# Shaping a nanobody against 6-carboxy-5,6,7,8-tetrahydropterin synthase

The target is 6-carboxy-5,6,7,8-tetrahydropterin synthase from Planctomycetota.

Target sequence: MFTITVQSTFSAAHALSIAGQKETLHGHDFVTTVEIQGDRLDQDGLVCDFHTAKAALEAILDEFNNSNLNEIGPFNQPAGGINPTAENIAKYIYSEMHSRLDAALEPHAKVTAVSVTESPGCATTYRP

Starting nanobody, numbered sequentially along the chain: QVQLVESGGGLVQPGGSLRLSCVASGFSSLTEAPVFMGWFRQAPGKEREGLSRIGETRFGRTSYSDSVKGRFTISRDNAKNTVYLQMNSLKPEDTAVYYCARAVRSLRTGEKKFYWGQGTQVTVSS

Predicted complex (target, then binder):
């Protein structure tokens, strides 16, 4: 089994609601890492081309970059809201990466994890 | 062939409304990752102005320039590969050619690319 990773960063602000109390809006450089795994290599000896995986990731992060995460989906709060935690960010990015790469990777490879580092030493990994 | 085709332009009285449509075709999810679609306009003798955009993730971030905020609304129908611009409370200053644009990243190189439609004329005059 082979694992490849691609990484990119976006800068955004968020304000979390914790125990009924909303934080002051503050910013981070969020480091995002995507893992793709496969048992077989393709015709070029790859699980997935690094450029392909990274371009897909960066297309997603372009929407988040230089934004207030509380003001964009899925985090904007119409009906009960999703707190823009590193956990929910990682899960959302996983869902988008899966949707974008699924046809190119199946059946021999898949997106297996997304990690979001909010600050040095503080990271969350989502594994479906 | 990649195409963006605008429609819905025309002549309208001040205070009126129009709905522009932009149909995207010929894009491949295997070669390009979509970033956003948006609307721009250019009046004679002026620079092309960004009006609104909608992100291409599932929940799509919308944004508006100050000149149209509150009057124009961008929306998307993914089933039809179509983006709309609902334009209300139109003014003579809104007279321009309106262009649809799509930003993508090449999955091969990572480079961001813009595609443009041919434009549709909107004229606001009594």
């Amino acid at each position: 089994m082979f694992t490849i990773t691609v990484q990119s960063t976006f800068s955004a602000a968020h304000a979390l609601s914790i125990a009924g109390q909303k934080e002051t809006l503050h910013g981070h450089d969020f480091v995002t890492t995507v893992e793709i795994q496969g048992d077989r290599l393709d015709q070029d000896g790859l699980v997935c081309d690094f450029h392909t995986a990274k371009a897909a990731l960066e297309a997603i992060l372009d929407e988040f970059n230089n934004s207030n995460l509380n003001e964009i989906g899925p985090f904007n709060q119409p009906a009960g809201g999703i707190n823009p935690t590193a956990e929910n960010i990682a899960k959302y990015i996983y869902s988008e990466m899966h949707s974008r790469l699924d046809a190119a990777l199946e059946p021999h490879a898949k997106v297996t994890a997304v990690s979001v580092t909010e600050s040095p030493g503080c990271a969350t990994t989502y594994r479906p | 062939q990649v195409q963006l085709v605008e429609s819905g332009g025309g002549l309208v009285q001040p205070g009126g409304s129009l709905r522009l449509s932009c149909v995207a075709s010929g894009f491949s999810s295997l070669t390009e990752a979509p970033v956003f679609m948006g609307w721009f306009r250019q009046a004679p003798g002026k620079e092309r102005e960004g009006l609104s955009r909608i992100g291409e993730t599932r929940f799509g971030r919308t944004s508006y320039s100050d000149s149209v905020k509150g009057r124009f609304t961008i929306s998307r129908d993914n089933a039809k590969n179509t983006v709309y611009l609902q334009m209300n409370s139109l003014k003579p200053e809104d007279t321009a050619v309106y262009y649809c644009a799509r930003a993508v990243r090449s999955l091969r190189t990572g480079e961001k690319k813009f595609y443009w439609g041919q434009g549709t004329q909107v004229t606001v005059s009594s």

Every structure and effect described here comes from computational prediction rather than measurement.

## The CDR loops and the target's helices

The first candidate combines S29D and T57H. Binder Ser29 only grazes target Arg100, while binder Thr57 rests against target Ile60, Glu63, Tyr92 and Glu96, hydrogen bonding to Glu63 and Tyr92. Set against the starting design, its predicted binding is far inferior. No reliable pose emerges. Histidine may be too bulky for threonine's niche, though either swap could be responsible.

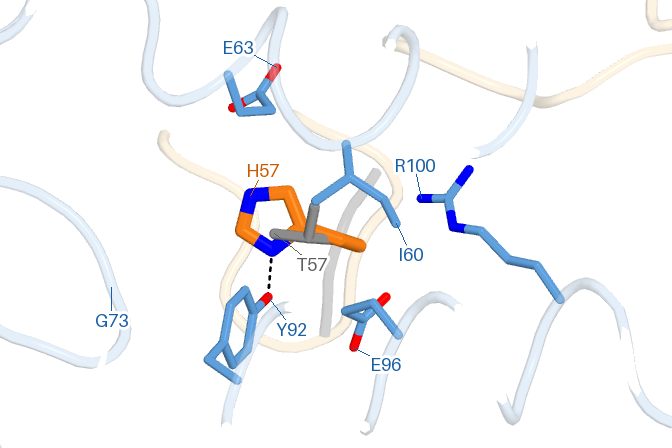
T57H near target Ile60, Glu63, Tyr92 and Glu96, with the old side chain gray, the new one orange and target residues blue. Each close-up shows one of several predicted models, with close polar atoms joined by dashes; the text follows the consensus of the predictions, so the two can differ.

A33D replaces an alanine that lightly brushes target Ala55, Ala56, Ala59 and Arg100. The prediction is that it greatly weakens binding. The complex has no dependable pose, perhaps because aspartate's short side chain holds a charge against the nonpolar alanines.

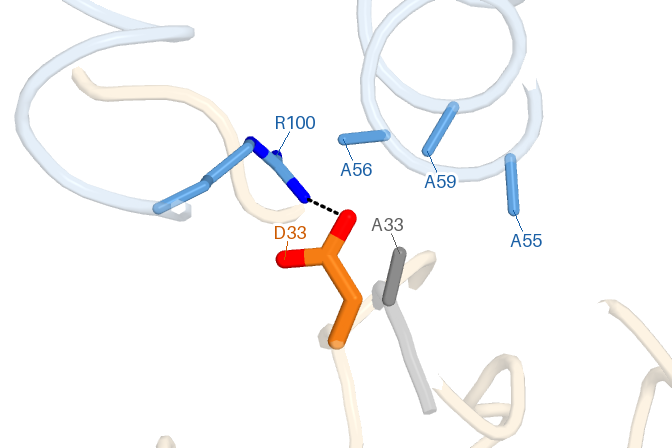
A33D beside target Ala55, Ala56, Ala59 and Arg100.

A33E changes the same alanine, together with G110V at a glycine that skims target Ala55. Here predicted binding is essentially unaffected, so the starting design stays. Binder Glu33 lies against target Ala55 and Ala56 and forms a salt bridge with Arg100, while binder Val110 meets target His51, Lys54 and Glu58. Glutamate's extra reach may find a charge partner that aspartate cannot. Losses elsewhere, including a backbone hydrogen bond to target Thr52, may offset the gains.

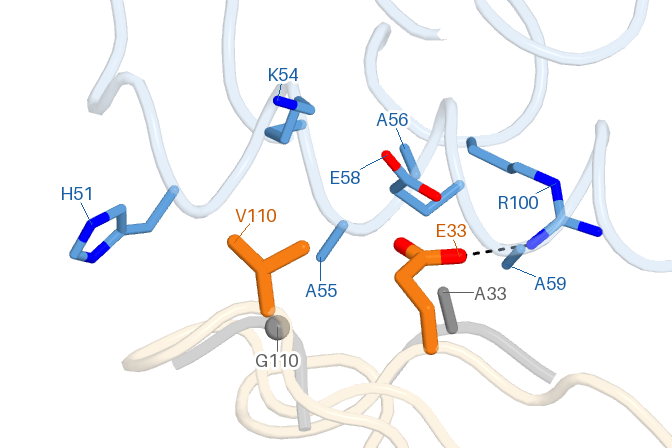
A33E and G110V with target His51, Lys54, Ala55, Ala56, Glu58 and Arg100.

Next come F59Y and K113Y. Binder Phe59 sits against target Gly73, Pro74 and Tyr92, and binder Lys113 has no lasting contact. The pair yields a tighter predicted binder and becomes the best design so far. Tyr59 keeps the ring's contacts and adds target Gln77, while Tyr113 stays off the target. A hydroxyl plausibly suits this polar edge, but the two effects are not separated.

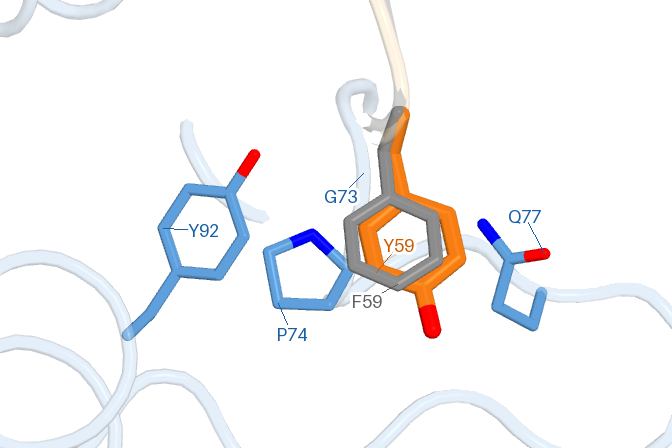
F59Y against target Gly73, Pro74, Gln77 and Tyr92.

Y59W enlarges that ring, and R105E reverses the charge of an arginine that forms salt bridges with target Glu58 and Asp62. This variant appears in the model to bind far less strongly than the best design so far. Its placement is uncertain. Repulsion between glutamate and the acidic helix is a likely cause, and tryptophan may also fit poorly.

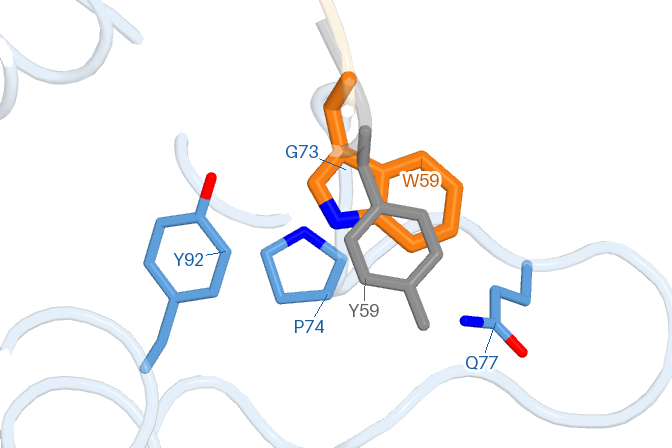
Y59W beside target Gly73, Pro74, Gln77 and Tyr92.

T57P alters the threonine bonded to target Glu63 and Tyr92, and S106G trims a serine that grazes target Ala55. Compared with the best design so far, computed binding is far inferior. No convincing pose is found. Proline lacks both threonine's hydroxyl and a backbone NH, so it may break the bonds to Glu63, while glycine may loosen CDR3.

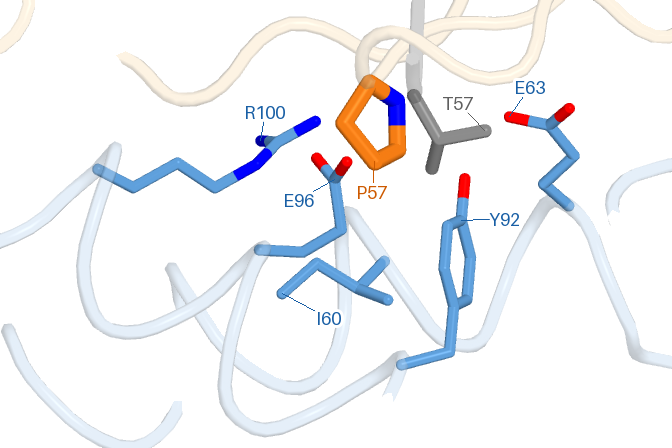
T57P laid onto the earlier design's pose, near target Ile60, Glu63, Tyr92 and Glu96.

R105Y and L107I both change CDR3. Binder Arg105 pairs with target Glu58 and Asp62, while binder Leu107 touches target Thr52, Ala55 and Ala56 and bonds to Thr52 through its backbone. The expectation is that these swaps strengthen binding, and both are carried forward. Tyr105 lies along target Glu58 and Ala59, and Ile107 meets target His51 and Thr52. Binder Arg53 and Lys112 now form salt bridges with target Asp62, which may make Arg105 dispensable, and binder Ala33 settles against target Ala55.

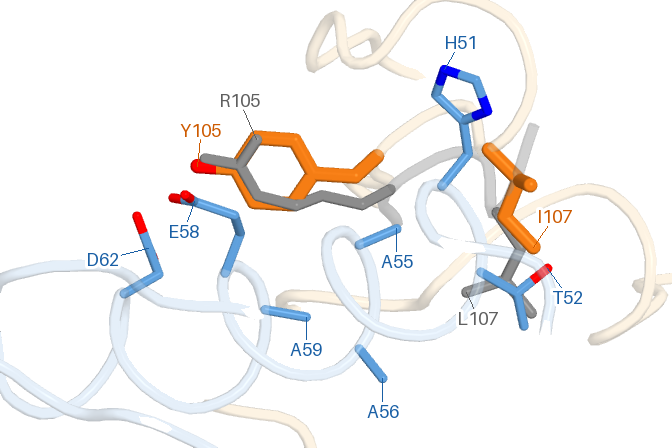
R105Y and L107I with target His51, Thr52, Glu58, Ala59 and Asp62.

## CDR2, neighboring CDR1 and the acidic patch

R53Y replaces one of those partners of target Asp62, and G60K replaces a glycine whose backbone bonds to target Glu63. With this pair, predicted binding suffers. Neither new residue holds on to the target, and binder Arg61 loses hydrogen bonds to target Glu63 and Asn65. A positive charge near an acidic patch seems to help little unless it can engage a partner.

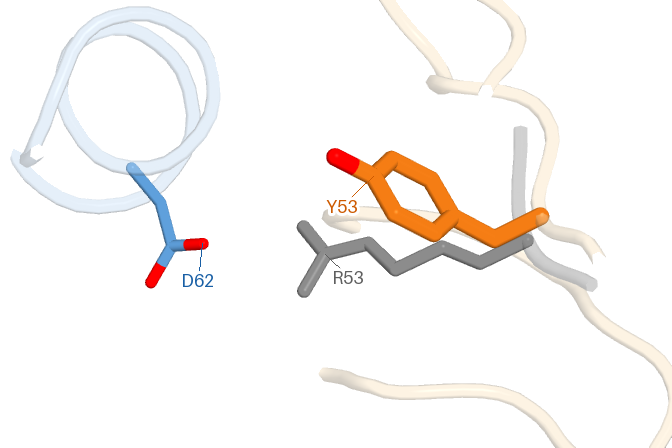
R53Y near target Asp62.

G60Q changes the same glycine, alongside R58Y. Binder Arg58 hydrogen bonds to target Ser95 and, through its backbone, to Glu96. These swaps yield a much looser binder in the prediction. Without a trustworthy pose the cause is unclear, but tyrosine may not replace arginine's bond, or the loop may need glycine's flexibility.

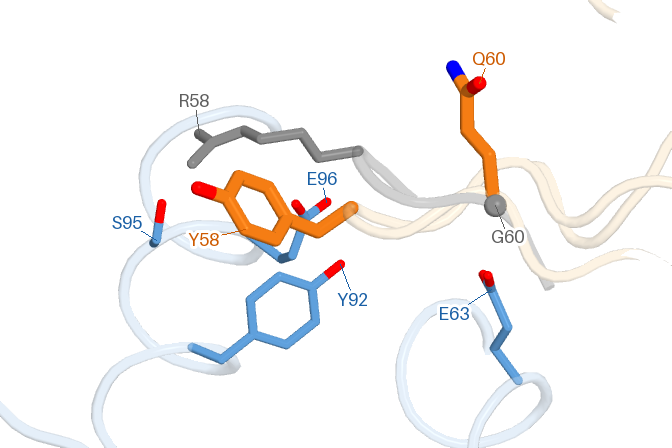
R58Y and G60Q laid onto the earlier design's pose, with target Glu63, Tyr92, Ser95 and Glu96.

T31E and E32V change two CDR1 residues that make no consistent contact with the target. The variant is modelled as binding more strongly than the best design so far, and both swaps are kept. The new residues also stay clear of the target, so contacts do not explain the gain.

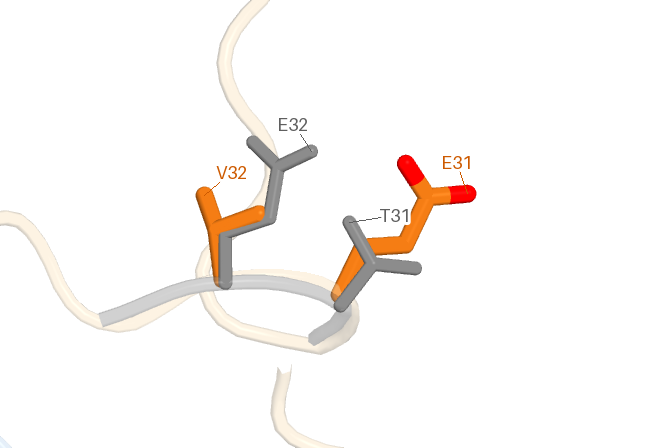
T31E and E32V, with no target residue close enough to draw.

E56S and R58P replace a glutamate that brushes target Glu63 and Arg100, and the arginine bonded to target Ser95 and Glu96. Against the best design so far, predicted binding proves far inferior. Ser56 gains a hydrogen bond to target Arg100, but Pro58 merely leans on target Glu96, and binder Gly60 loses its bond to target Glu63. Proline may disturb the loop's hydrogen bonding, though it is not tested alone.

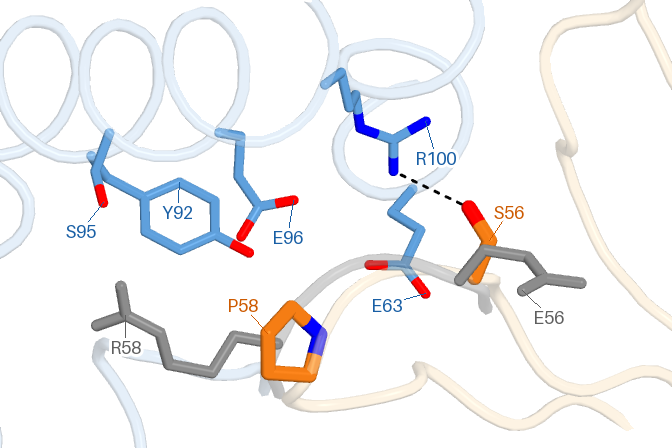
R58P and E56S among target Glu63, Ser95, Glu96 and Arg100.

Y59H changes the ring lying on target Gly73, Pro74, Gln77 and Tyr92, while G60Y replaces the glycine bonded to target Glu63. The forecast is that they weaken binding sharply. His59 retains only target Pro74 and Tyr92, and Tyr60 makes no stable contact. Lysine, glutamine and tyrosine at binder position 60 all accompany losses, which suggests a need for glycine, although each comes with another swap.

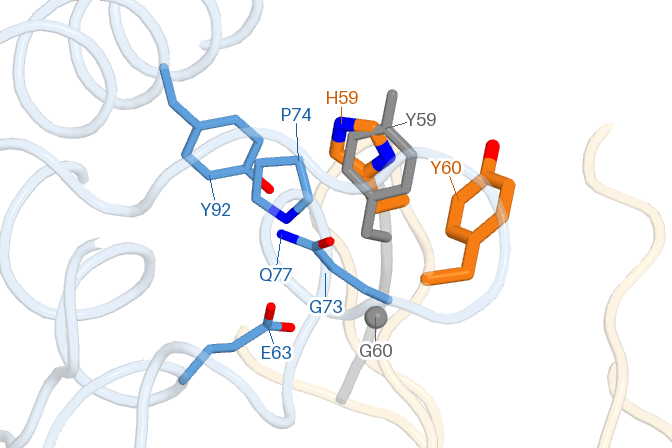
Y59H and G60Y with target Glu63, Gly73, Pro74, Gln77 and Tyr92.

G55H adds a side chain where the binder only skims target Glu63. With this single swap, predicted binding improves, giving a new best design so far. His55 hydrogen bonds to target Asp62 and rests against Glu63, and the backbone of binder Glu56 now bonds to target Arg100. Histidine probably fills unused space with a suitable hydrogen bond donor. That appears to outweigh the loss of binder Arg53's salt bridge and some Thr57 contacts.

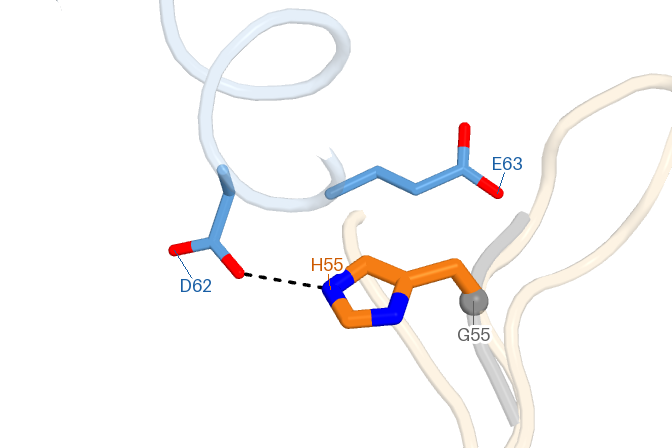
G55H beside target Asp62 and Glu63.

E56A changes the residue now bonded to target Arg100. It comes with R61L, at an arginine that hydrogen bonds to target Glu63 and touches Ile72. Together they yield a far looser predicted binder. No pose is well defined. Leucine could offer Ile72 a nonpolar surface but cannot replace arginine's side-chain hydrogen bonding, and E56A may contribute too.

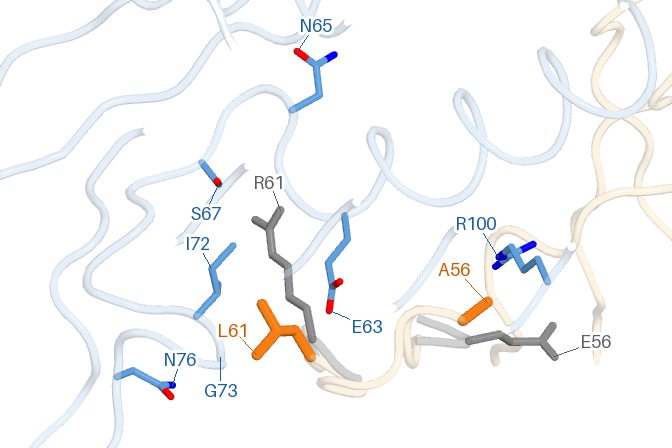
R61L and E56A laid onto the earlier design's pose, near target Glu63, Ile72 and Arg100.

## Around target Asp62, Pro74 and Thr52

H55G and Y59F restore two starting residues. Binder His55 engages target Asp62 and Glu63, and binder Tyr59 at this stage covers target Gly73, Pro74 and Tyr92. This variant is expected to bind less strongly than the best design so far. Phe59 keeps those ring contacts and even reaches target Gln77, so that contact does not require a hydroxyl. Gly55 loses the bond to target Asp62, which makes it the likelier cause.

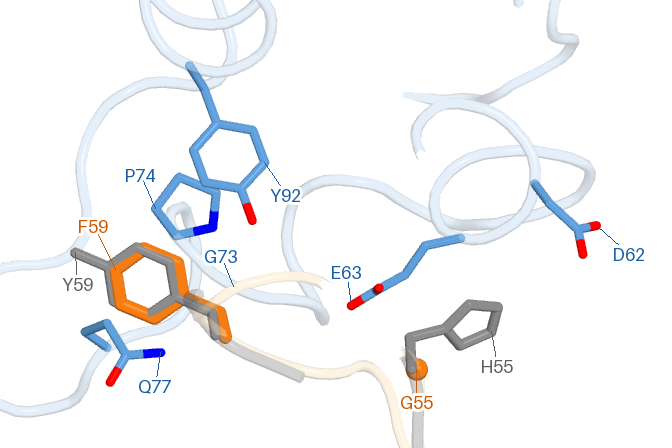
Y59F and H55G with target Asp62, Glu63, Gly73, Pro74, Gln77 and Tyr92.

H55G is next paired with S29E, at a serine that now has no persistent target contact. Set beside the best design so far, its computed binding is inferior. Glu29 finds no partner, while Gly55 bonds through its backbone to target Glu63. New salt bridges to target Asp62 and Glu96 apparently fail to make up for losing the histidine and binder Glu56's bond to target Arg100.

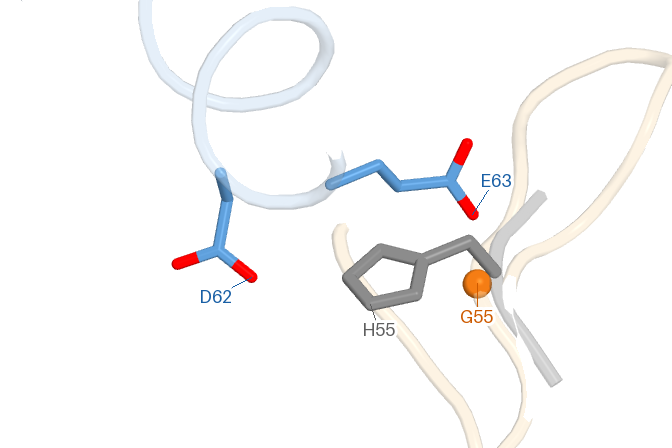
H55G near target Asp62 and Glu63.

F36V shrinks a phenylalanine that only just reaches target Asp62. The prediction is that this weakens binding. Val36 has no regular contact with the target. Since so little direct contact is lost, the ring may matter mainly by supporting the binder's own loops.

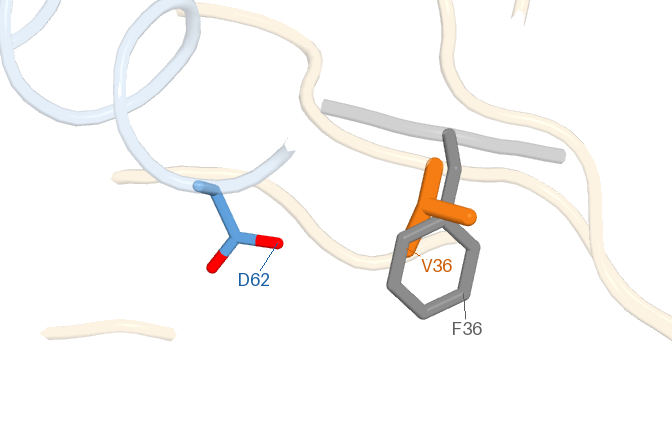
F36V near target Asp62.

Y59F and I107L change the ring on target Gly73, Pro74 and Tyr92, and the isoleucine against target His51 and Thr52. In this case, modelled binding suffers greatly. Phe59 again keeps the ring's contacts and adds target Gln77. Leu107 regains backbone bonds to target Thr52 but leaves His51, and binder Ala33 no longer rests against target Ala55. Isoleucine's branching may seat this end of the interface better, though neither swap is isolated.

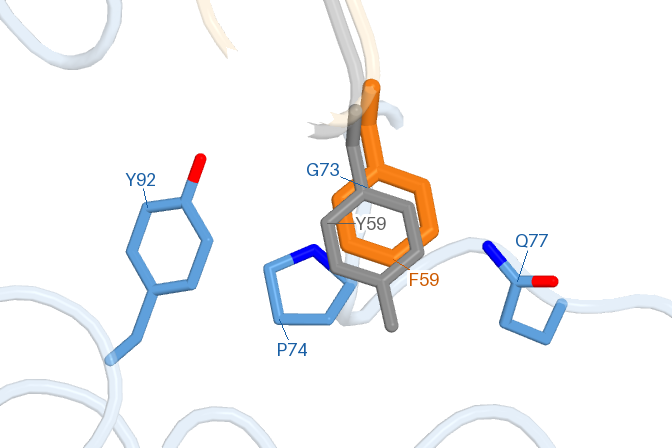
Y59F against target Gly73, Pro74, Gln77 and Tyr92.

## The interface as a whole

The best design overall carries T31E, E32V, G55H, F59Y, R105Y, L107I and K113Y. It is predicted to bind far better than the starting nanobody, with a confidently modelled interface.

Final sequence: QVQLVESGGGLVQPGGSLRLSCVASGFSSLEVAPVFMGWFRQAPGKEREGLSRIHETRYGRTSYSDSVKGRFTISRDNAKNTVYLQMNSLKPEDTAVYYCARAVYSIRTGEKYFYWGQGTQVTVSS

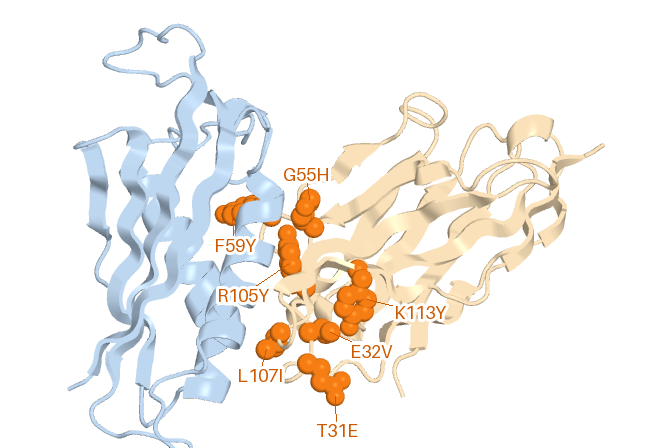
The final complex, with the target pale blue, the binder pale orange and side chains that differ from the start as orange spheres.

The predictions favor a binder that offers well-placed hydrogen bonds to the target's acidic helices. In CDR2, this means histidine at 55 for target Asp62, the only gain traced to a single swap. It also means compact Thr57 and long Arg61 for target Glu63, and Arg58 for target Ser95 and Glu96. Binder Lys112 supplies a positive charge to target Asp62, and the backbones of binder Pro34 and Glu56 hold target Arg100.

Around this polar center, the predictions favor close packing: tyrosine at 59 on target Gly73, Pro74 and Tyr92, tyrosine at 105 on target Glu58 and Ala59, and isoleucine at 107 on target His51 and Thr52. The binder's small, nonpolar Ala33 and Val35 cover target Ala55 and Ala59.

The predictions disfavor aspartate at binder position 33 and valine in place of Phe36. Less certainly, because the swaps come in pairs, they argue against proline at 57 or 58, histidine at 57, leucine at 61, an acid at 105, histidine or tryptophan at 59, and large side chains in place of Gly60.